Design review: an antibody Fv against the transglutaminase-activating metalloprotease inhibitor

The target is the transglutaminase-activating metalloprotease inhibitor of Streptomyces mobaraensis.

Target sequence: SLYAPSALVLTVGQGDKAASAGVQRAVTLNCMPKPSGTHPDARGACDQLRAASGNFAEITKIKSGTACTKEWNPFVVTAEGVWEGQRVKYEHTFANPCEMKAGKGTVFEF

The site is a face of beta strands and the loops around it. The binder is an antibody Fv, made of a heavy and a light variable domain.

Starting design: VH: QVQLQQSGPRLVRPSQTLSLTCAISGDSISKGIIFWSWIRQSPSRGLEWLGRTLAYGNVLNDYAVSVKSRITVNPDTSRNQFTLQLNSVTPEDTALYYCARLILSDLYFDIWGQGTLVTVSS VL: QSALTQPASVSGSPGQSITISCTGTSSDDGGYSFVSWYQQHPDKAPKVLLYEVSKRASGVSSRFSGSKSGNTASLTISGLQAEDQADYHCSSFDGDDYEVFGGGTKLTVL

Predicted complex (target, then binder):
């Protein structure tokens, strides 16, 4: 069957902006008709995105009270492509590895 | 102005490997989220997507189910080109082969190479 | 066989309108929101006309229009001209192969 596509390229890189960051890892993630791509947990990532209705900001949101240092050692995550037929271009910068660990969810765990 | 220039042999014997190269000018193979793709065309099957490569951070390849046991697509960032290798060819692989560019946010093939007719026969 | 079915040929006279259909094999109409159409003249590579069902690519005449109803996408060419004589291909996305094409339609201008 043919579906409204949910097909993304996800990246993680060291730096404060995607344009200047050194990309460390990239994966593909497809969620229709079934989870697939090079993401190591495509099903988990797709489930998280469906639960958030494709809202990446919900995924990268760090809970109030997370105990991280205030160190500036940024990592940037990106998502680009389509989600359920809508164009996606998302970028989020974590201040340091502690915050990234708290906010990467399953979607950016790769 | 982005152009894709194809090269490779036009005649390949059955059981051998078909190899084609697509050289990119006016764009960089590794500087964007761009899928560099191979598509072939035959009278019996029409246009048929074969596979793609993305060289952004690391190399990611996807291949059509019908050929994935025999196909390899390799980027060469130093020469700004990518290749198709299709192993163990038969006369049914006779086709006009195209390379093409797809930018993921656009979701269509906007730039195509000139095409290379490859005949597989003994 | 292609997952997208097109008529093998259509014909029309200069000045008329013609429509080429592209029908999926599924009862689910969600996947046809990203149908693209390509024009191919003899001995030339395909050239994109429309994407996302009805959006025209840069430089494409407004004589080319697209629509979708249920499981069928349509390309309409109005004011038919001799140079419109070509093969026309529809495409969409499939989960495992990323791109599928219709069988193609040869348009003859009488």
């Amino acid at each position: 069957s043919l579906y409204a596509p949910s097909a993304l390229v996800l990246t993680v890189g060291q730096g404060d902006k995607a344009a200047s960051a050194g990309v460390q890892r990239a994966v593909t993630l497809n969620c229709m008709p079934k989870p697939s791509g090079t993401h190591p947990d495509a099903r988990g990532a797709c489930d998280q995105l469906r639960a958030a209705s494709g809202n990446f900001a919900e995924i990268t949101k760090i809970k109030s009270g997370t105990a991280c240092t205030k160190e500036w050692n940024p990592f940037v995550v990106t998502a680009e492509g389509v989600w359920e037929g809508q164009r996606v271009k998302y970028e989020h910068t974590f201040a340091n590895p502690c915050e990234m660990k708290a906010g990467k969810g399953t979607v950016f765990e790769f | 102005q982005v152009q894709l220039q194809q090269s490779g042999p036009r005649l390949v014997r059955p059981s051998q490997t078909l190899s084609l190269t697509c050289a990119i000018s006016g764009d960089s193979i590794s500087k964007g989220i761009i899928f560099w793709s191979w598509i072939r065309q035959s009278p019996s099957r029409g246009l048929e997507w074969l596979g793609r490569t993305l060289a952004y951070g690391n190399v990611l390849n996807d291949y059509a189910v019908s050929v994935k046991s025999r196909i390899t697509v390799n980027p060469d960032t130093s020469r700004n080109q990518f290749t198709l290798q299709l192993n163990s060819v038969t006369p049914e692989d006779t086709a006009l082969y195209y390379c093409a560019r797809l930018i993921l946010s656009d979701l269509y093939f906007d730039i195509w190479g000139q095409g290379t007719l490859v005949t597989v026969s003994s | 066989q292609s997952a997208l079915t097109q008529p093998a040929s259509v014909s029309g006279s200069p000045g008329q309108s013609i429509t080429i259909s592209c029908t999926g094999t599924s009862s689910d109409d969600g996947g046809y929101s990203f149908v693209s159409w390509y024009q191919q003249h003899p001995d030339k590579a395909p050239k994109v006309l429309l994407y996302e069902v009805s959006k025209r690519a840069s430089g494409v005449s407004s004589r080319f229009s697209g629509s979708k109803s249920g499981n069928t996408a349509s390309l309409t060419i109005s004011g038919l001209q001799a140079e419109d004589q070509a093969d026309y291909h529809c495409s969409s996305f499939d989960g495992d192969d990323y791109e599928v094409f219709g069988g193609g339609t040869k348009l003859t201008v009488l």

Numbering runs sequentially along each chain rather than by an antibody scheme. Binder residues are labelled heavy or light, and all others belong to the target. At the start, the heavy chain covers the strands around target V9 and A26, while the light chain meets the N-terminus, N30 and the loop from V82 to R87.

All structures and outcomes here are computed, not measured. Each trial mutates the best design so far, called the reference.

Trial 1. Light G31L replaces a glycine that brushes target L2, Y3 and A4, and light Y98Q a tyrosine hydrogen-bonded to N30. Predicted binding after these mutations is far worse than that of the reference. The variant cannot be placed reliably, so contacts do not explain the drop.

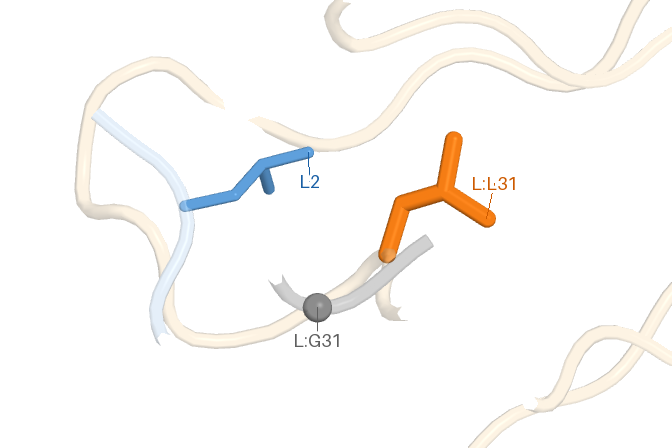
Light G31L near target L2, with the old binder laid onto the new pose, the old side chain gray, the new one orange and the target blue. The close-ups each come from a single predicted structure, whose polar contacts are dashed; the description keeps to bonds found in a majority of the models.

Trial 2. Light G31I changes the same glycine, while light F93R replaces a ring resting on target P5. Against the reference, the variant is at a predicted disadvantage. Its pose is also uncertain. Crowding at the glycine or a charge in place of a nonpolar contact could be responsible.

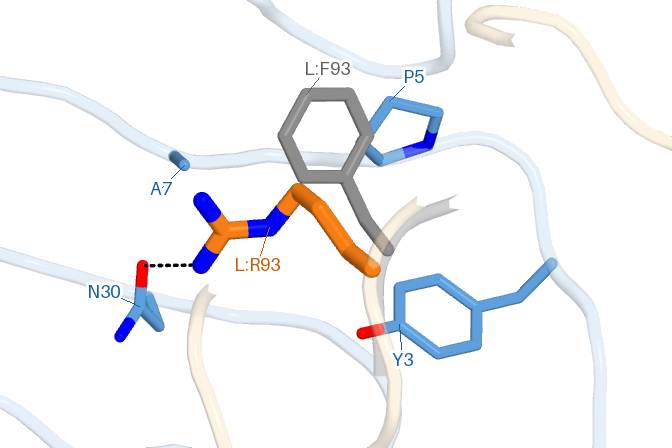
Light F93R with target Y3, P5, A7 and N30.

Trial 3. Heavy N58Y replaces an asparagine hydrogen-bonded to the backbone of target A26, alongside light G31L by the target's N-terminus and light F93D at P5. Our model estimates that these mutations diminish binding. No dependable pose emerges. Every trial so far enlarges light G31, which casts suspicion on that change without isolating it.

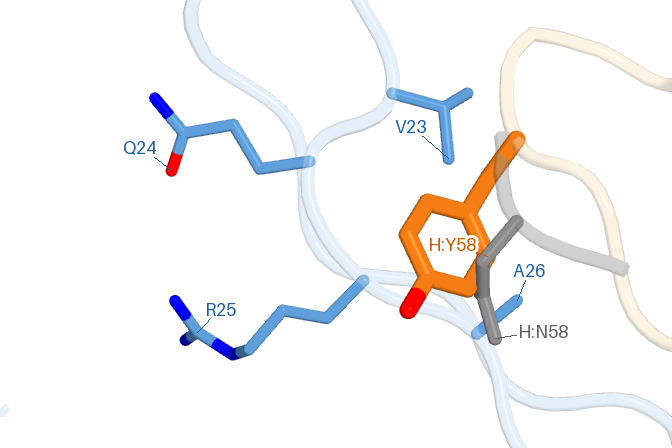
Heavy N58Y with target V23, Q24, R25 and A26.

Trial 4. Heavy Y56L replaces a ring lying on target T11 and V23, and light F34L one against P5, V82 and G85. Light Y98F trims the tyrosine bonded to N30. Introducing them is predicted to raise binding, and the variant becomes the reference. Both leucines only graze the target, while light F98 rests against N30. The tyrosine's hydrogen bond seems dispensable, but these sparser contacts do not explain the gain.

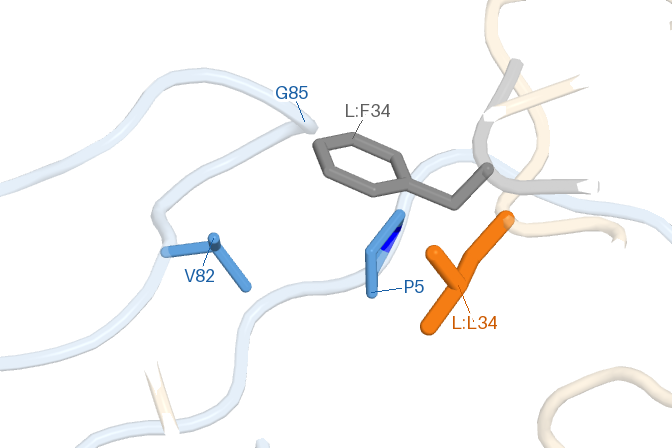
Light F34L with target P5, V82 and G85.

Trial 5. Heavy S105R changes a serine whose backbone bonds to target R87, and light L34F restores the ring where leucine skims P5. The computed consequence is weakened binding. The pose shifts, and light F34 meets V82, G85 and R87. Heavy R105 keeps the backbone bond and touches E80, but lies near target R87 and K89, so charge repulsion is a likely cost.

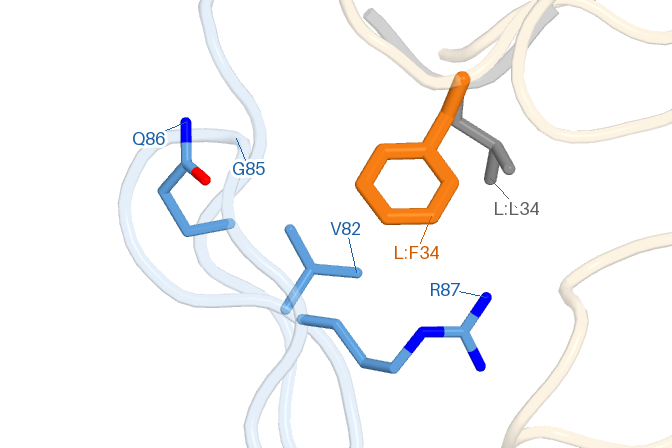
Light L34F with target V82, G85, Q86 and R87, the old binder laid onto the new pose.

Trial 6. Heavy N58L removes the amide bonded to the target A26 backbone, and light S27N changes a serine with no lasting contact. With both in place, the modelled binder appears to underperform the reference. Heavy L58 leans on R25, light N27 bonds to the L2 backbone, and light F98 moves from N30 to A7. A leucine side chain cannot hydrogen-bond to the strand, which may outweigh the added contacts.

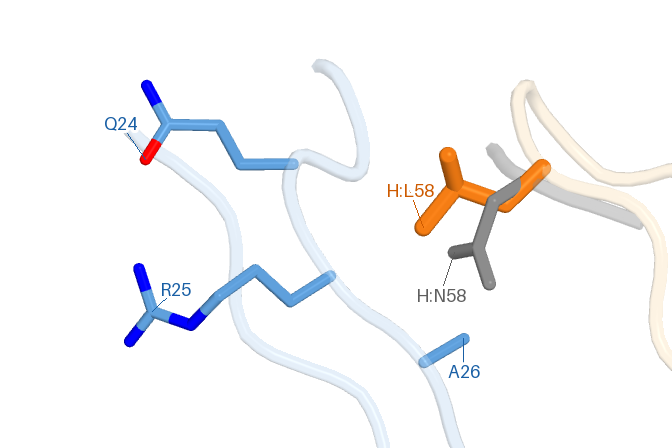
Heavy N58L with target Q24, R25 and A26.

Trial 7. Heavy L56F enlarges a leucine grazing target T11, V23 and A26, and heavy L60V shortens one lying along A26, V27 and T28. Light S33V alters a serine with no stable partner. Predicted binding after these mutations is worse than that of the reference. Heavy F56 covers T11 and V23, heavy V60 meets T38, and light V33 reaches L2. However, heavy L54 leaves V9, light F98 leaves N30, and heavy N58 switches its bond from A26 to Q24, suggesting a poorer fit across the strands.

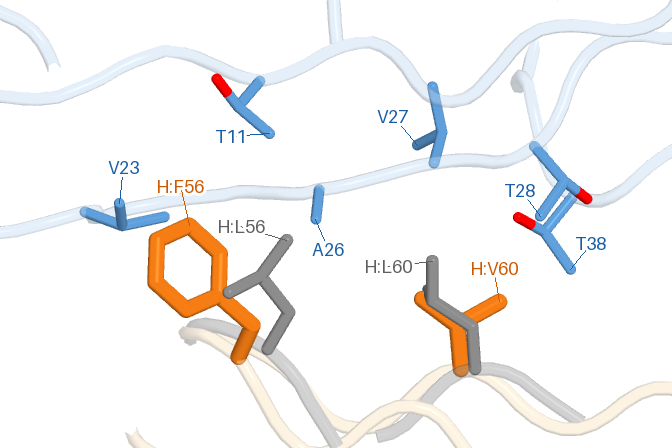
Heavy L60V and L56F with target T11, V23, A26, V27, T28 and T38.

Trial 8. Heavy G57V adds a side chain where glycine skims target V23, and light Y32I replaces a ring now resting on P5. In predicted binding, the advantage goes to the reference. Heavy V57 contacts V23, Q24 and R25, while light I32 disengages. Either the lost ring contact or strain from a branched residue at the glycine could explain this.

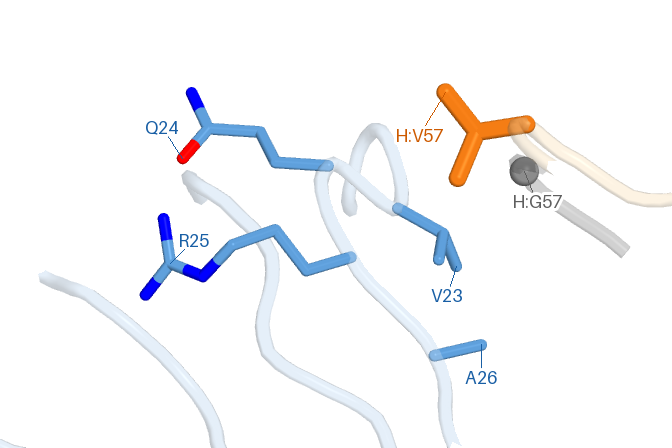
Heavy G57V with target V23, Q24, R25 and A26.

Trial 9. Heavy L60N puts an amide in place of the leucine along target A26, V27 and T28, and light L34F again restores the ring where leucine skims P5. Our model estimates that the pair greatly boosts binding, and it becomes the reference. Heavy N60 hydrogen-bonds to the A26 backbone and to T38, and light F34 covers V82, G85 and R87. Heavy D62 also gains a bond to T28, and the light G95 backbone to N30. Asparagine is close to leucine in size but can satisfy backbone and threonine polar groups, which probably suits this patch. The ring may contribute too, now without the arginine of trial 5.

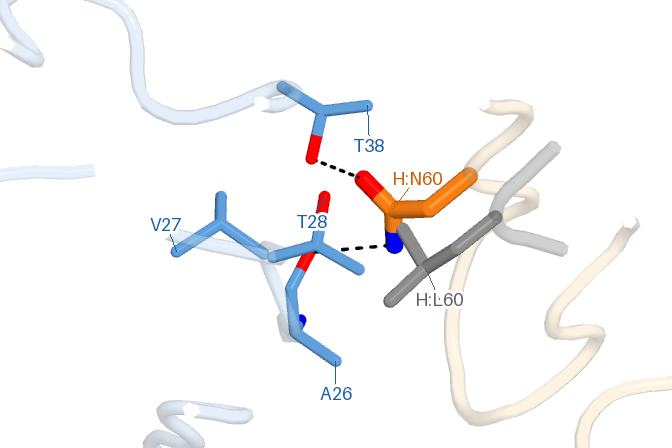
Heavy L60N with target A26, V27, T28 and T38.

Trial 10. Light F34L takes the ring off target V82, G85 and R87, and light D94A removes an aspartate loosely touching N30, M32 and P33. Introducing both is expected to leave binding about the same, so the reference stays. Light L34 retains only V82, light A94 grazes S1 and Y3, and heavy L107 picks up R87. That contact or the removal of the charge may offset the missing ring.

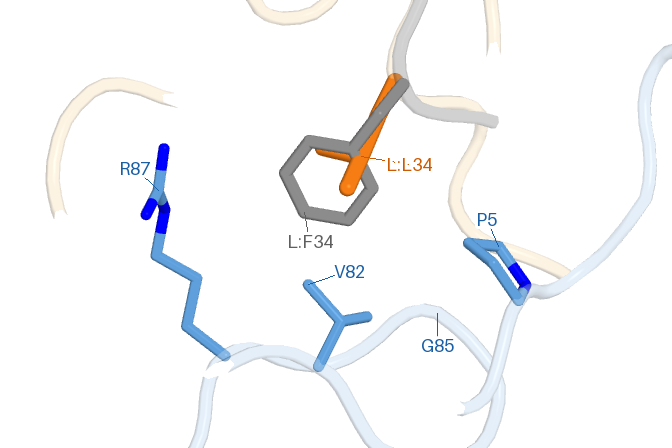
Light F34L with target P5, V82, G85 and R87.

Trial 11. Light F34L removes the same ring, now with heavy R52S at an arginine that just reaches target T28. The predicted consequence is slightly weakened binding. The pose shifts, light L34 again holds only V82, and heavy S52 has no lasting contact. Heavy D62 loses T28 and heavy L104 loses G81, so the arginine may help position the heavy chain.

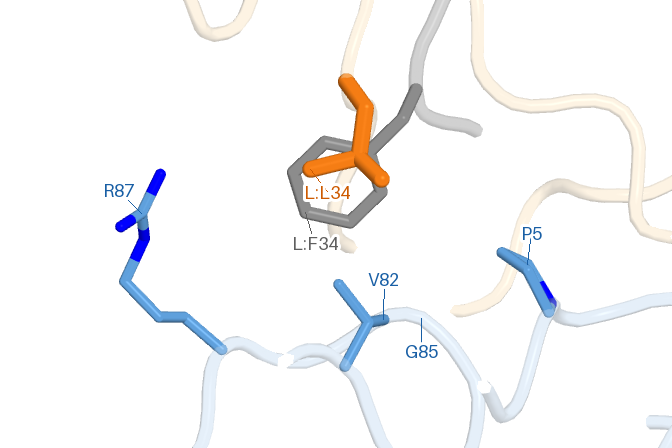
Light F34L beside target P5, V82, G85 and R87.

Trial 12. Heavy A55Y enlarges an alanine with no stable target partner, and light D94A again removes the aspartate near target N30, M32 and P33. With these in place, the modelled binder appears to slightly outbind the reference, and replaces it. Heavy Y55 still does not engage the target and light A94 only brushes Y3, but heavy L56 settles against A26. The benefit is probably indirect, perhaps through loop shape.

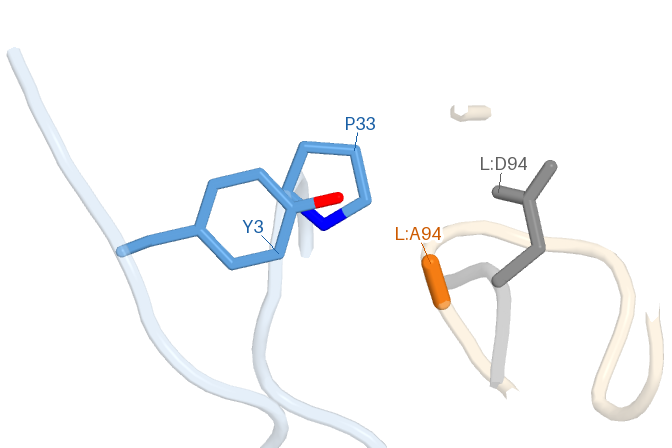
Light D94A with target Y3 and P33.

Trial 13. Heavy G57R replaces the glycine skimming target V23 and Q24, and heavy L104I reshapes a leucine against V9, E80 and G81. Light A94D reverts the alanine near Y3. Computed binding after these mutations is worse than that of the reference. Heavy R57 and light D94 bond to the backbones of V23 and Y3 respectively, but heavy I104 loses V9. That lost nonpolar contact may matter, as may giving up the glycine, a change shared with trial 8.

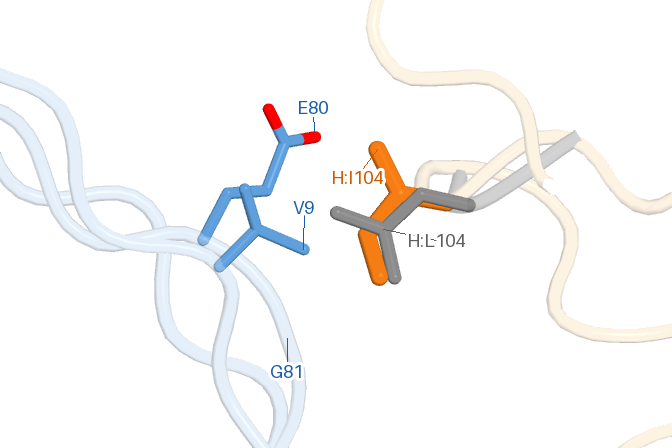
Heavy L104I with target V9, E80 and G81.

Trial 14. Heavy L107F enlarges a leucine lightly touching target V82 and R87. Light G31R replaces the glycine beside Y3, A4 and P5, and light F98T the ring on N30. Set against the variant, the reference has the predicted advantage. Heavy F107 meets G81 and V82, and light R31 forms a salt bridge with E84, but light T98 hardly reaches N30 and light F34 loses R87. As in trial 1, the light chain's glycine, its ring at position 98, or both may be hard to replace.

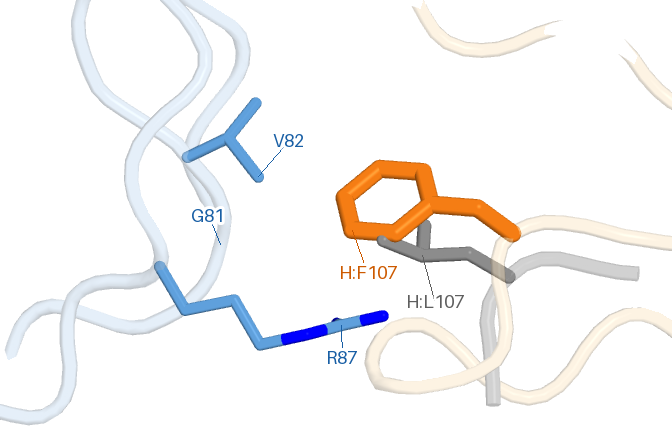
Heavy L107F with target G81, V82 and R87.

Trial 15. Light D28F changes an aspartate grazing target Y3, and light F34I replaces the ring on V82, G85 and R87. Our model estimates that this slightly diminishes binding. Light F28 only brushes L2, and light I34 makes no lasting contact. New bonds from light D29 to the Y3 and A4 backbone may soften the loss.

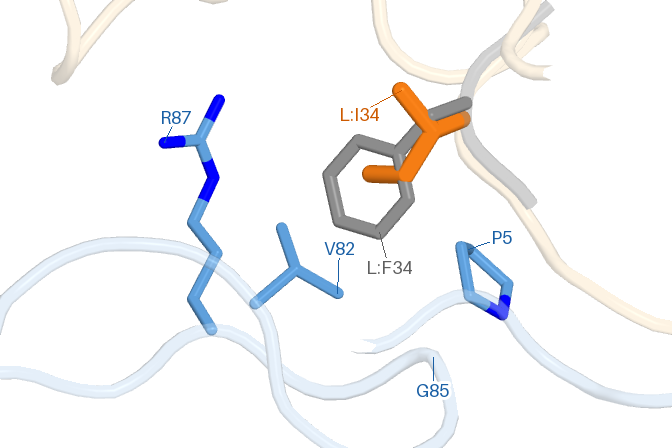
Light F34I with target P5, V82, G85 and R87.

Trial 16. Heavy L54N puts an amide where leucine rests on target V9, and heavy N61Q lengthens a residue marginally touching T38. Introducing them is predicted to lower binding sharply. Heavy N54 disengages, while heavy Q61 stays marginal. Heavy L104 loses E80 and light F34 loses R87, although heavy D106 gains a salt bridge to R87. The likeliest cause is lost cover over V9: unlike the threonine in trial 9, a valine side chain offers asparagine no hydrogen bond.

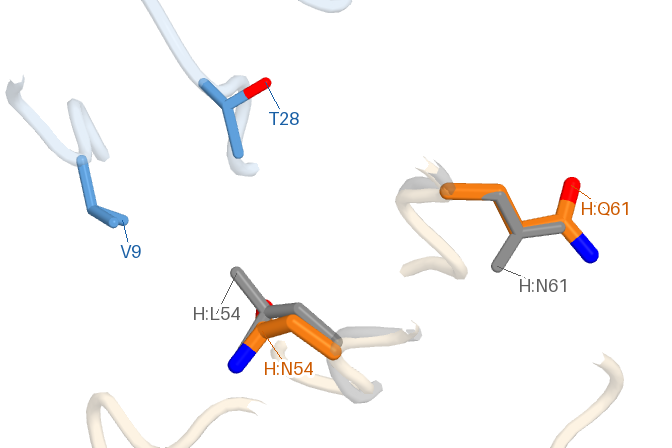
Heavy L54N and N61Q with target V9 and T28.

The best design is that of trial 12, predicted to bind far better than the start, with a confidently modelled interface. It carries heavy A55Y, Y56L and L60N and light D94A and Y98F, with light F34 back as it began.

Final design: VH: QVQLQQSGPRLVRPSQTLSLTCAISGDSISKGIIFWSWIRQSPSRGLEWLGRTLYLGNVNNDYAVSVKSRITVNPDTSRNQFTLQLNSVTPEDTALYYCARLILSDLYFDIWGQGTLVTVSS VL: QSALTQPASVSGSPGQSITISCTGTSSDDGGYSFVSWYQQHPDKAPKVLLYEVSKRASGVSSRFSGSKSGNTASLTISGLQAEDQADYHCSSFAGDDFEVFGGGTKLTVL

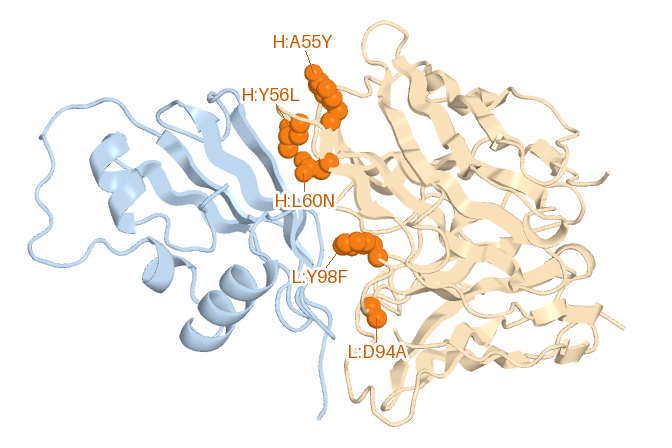
The final complex, with the target pale blue, the binder pale orange and side chains that differ from the start as orange spheres.

Because every trial combines mutations, preferences at single positions are inferences. The predictions favor nonpolar cover over target V9, supplied by heavy I33, F35, L54 and L104, with heavy L56 against V23 and A26. Beside this they favor short polar side chains: heavy N58 and N60 bond to the A26 backbone, heavy N60 also to T38, and heavy D62 to T28.

On the light chain they favor aromatic rings, with light F93 on P5, A7 and V82 and light F98 on N30. Light F34 covers V82, G85 and R87, though variants with leucine there can fare about as well. Acidic residues suit the target's basic ones, light E52 pairing with R87 and light D96 with K34, while the heavy S105 backbone also holds R87.

The predictions argue against a polar replacement over V9, added positive charge near R87 and K89, and bulky substitutes for light G31 or heavy G57. Extra contacts with the target's N-terminus are a poor guide, since they appear in many variants with weaker predicted binding.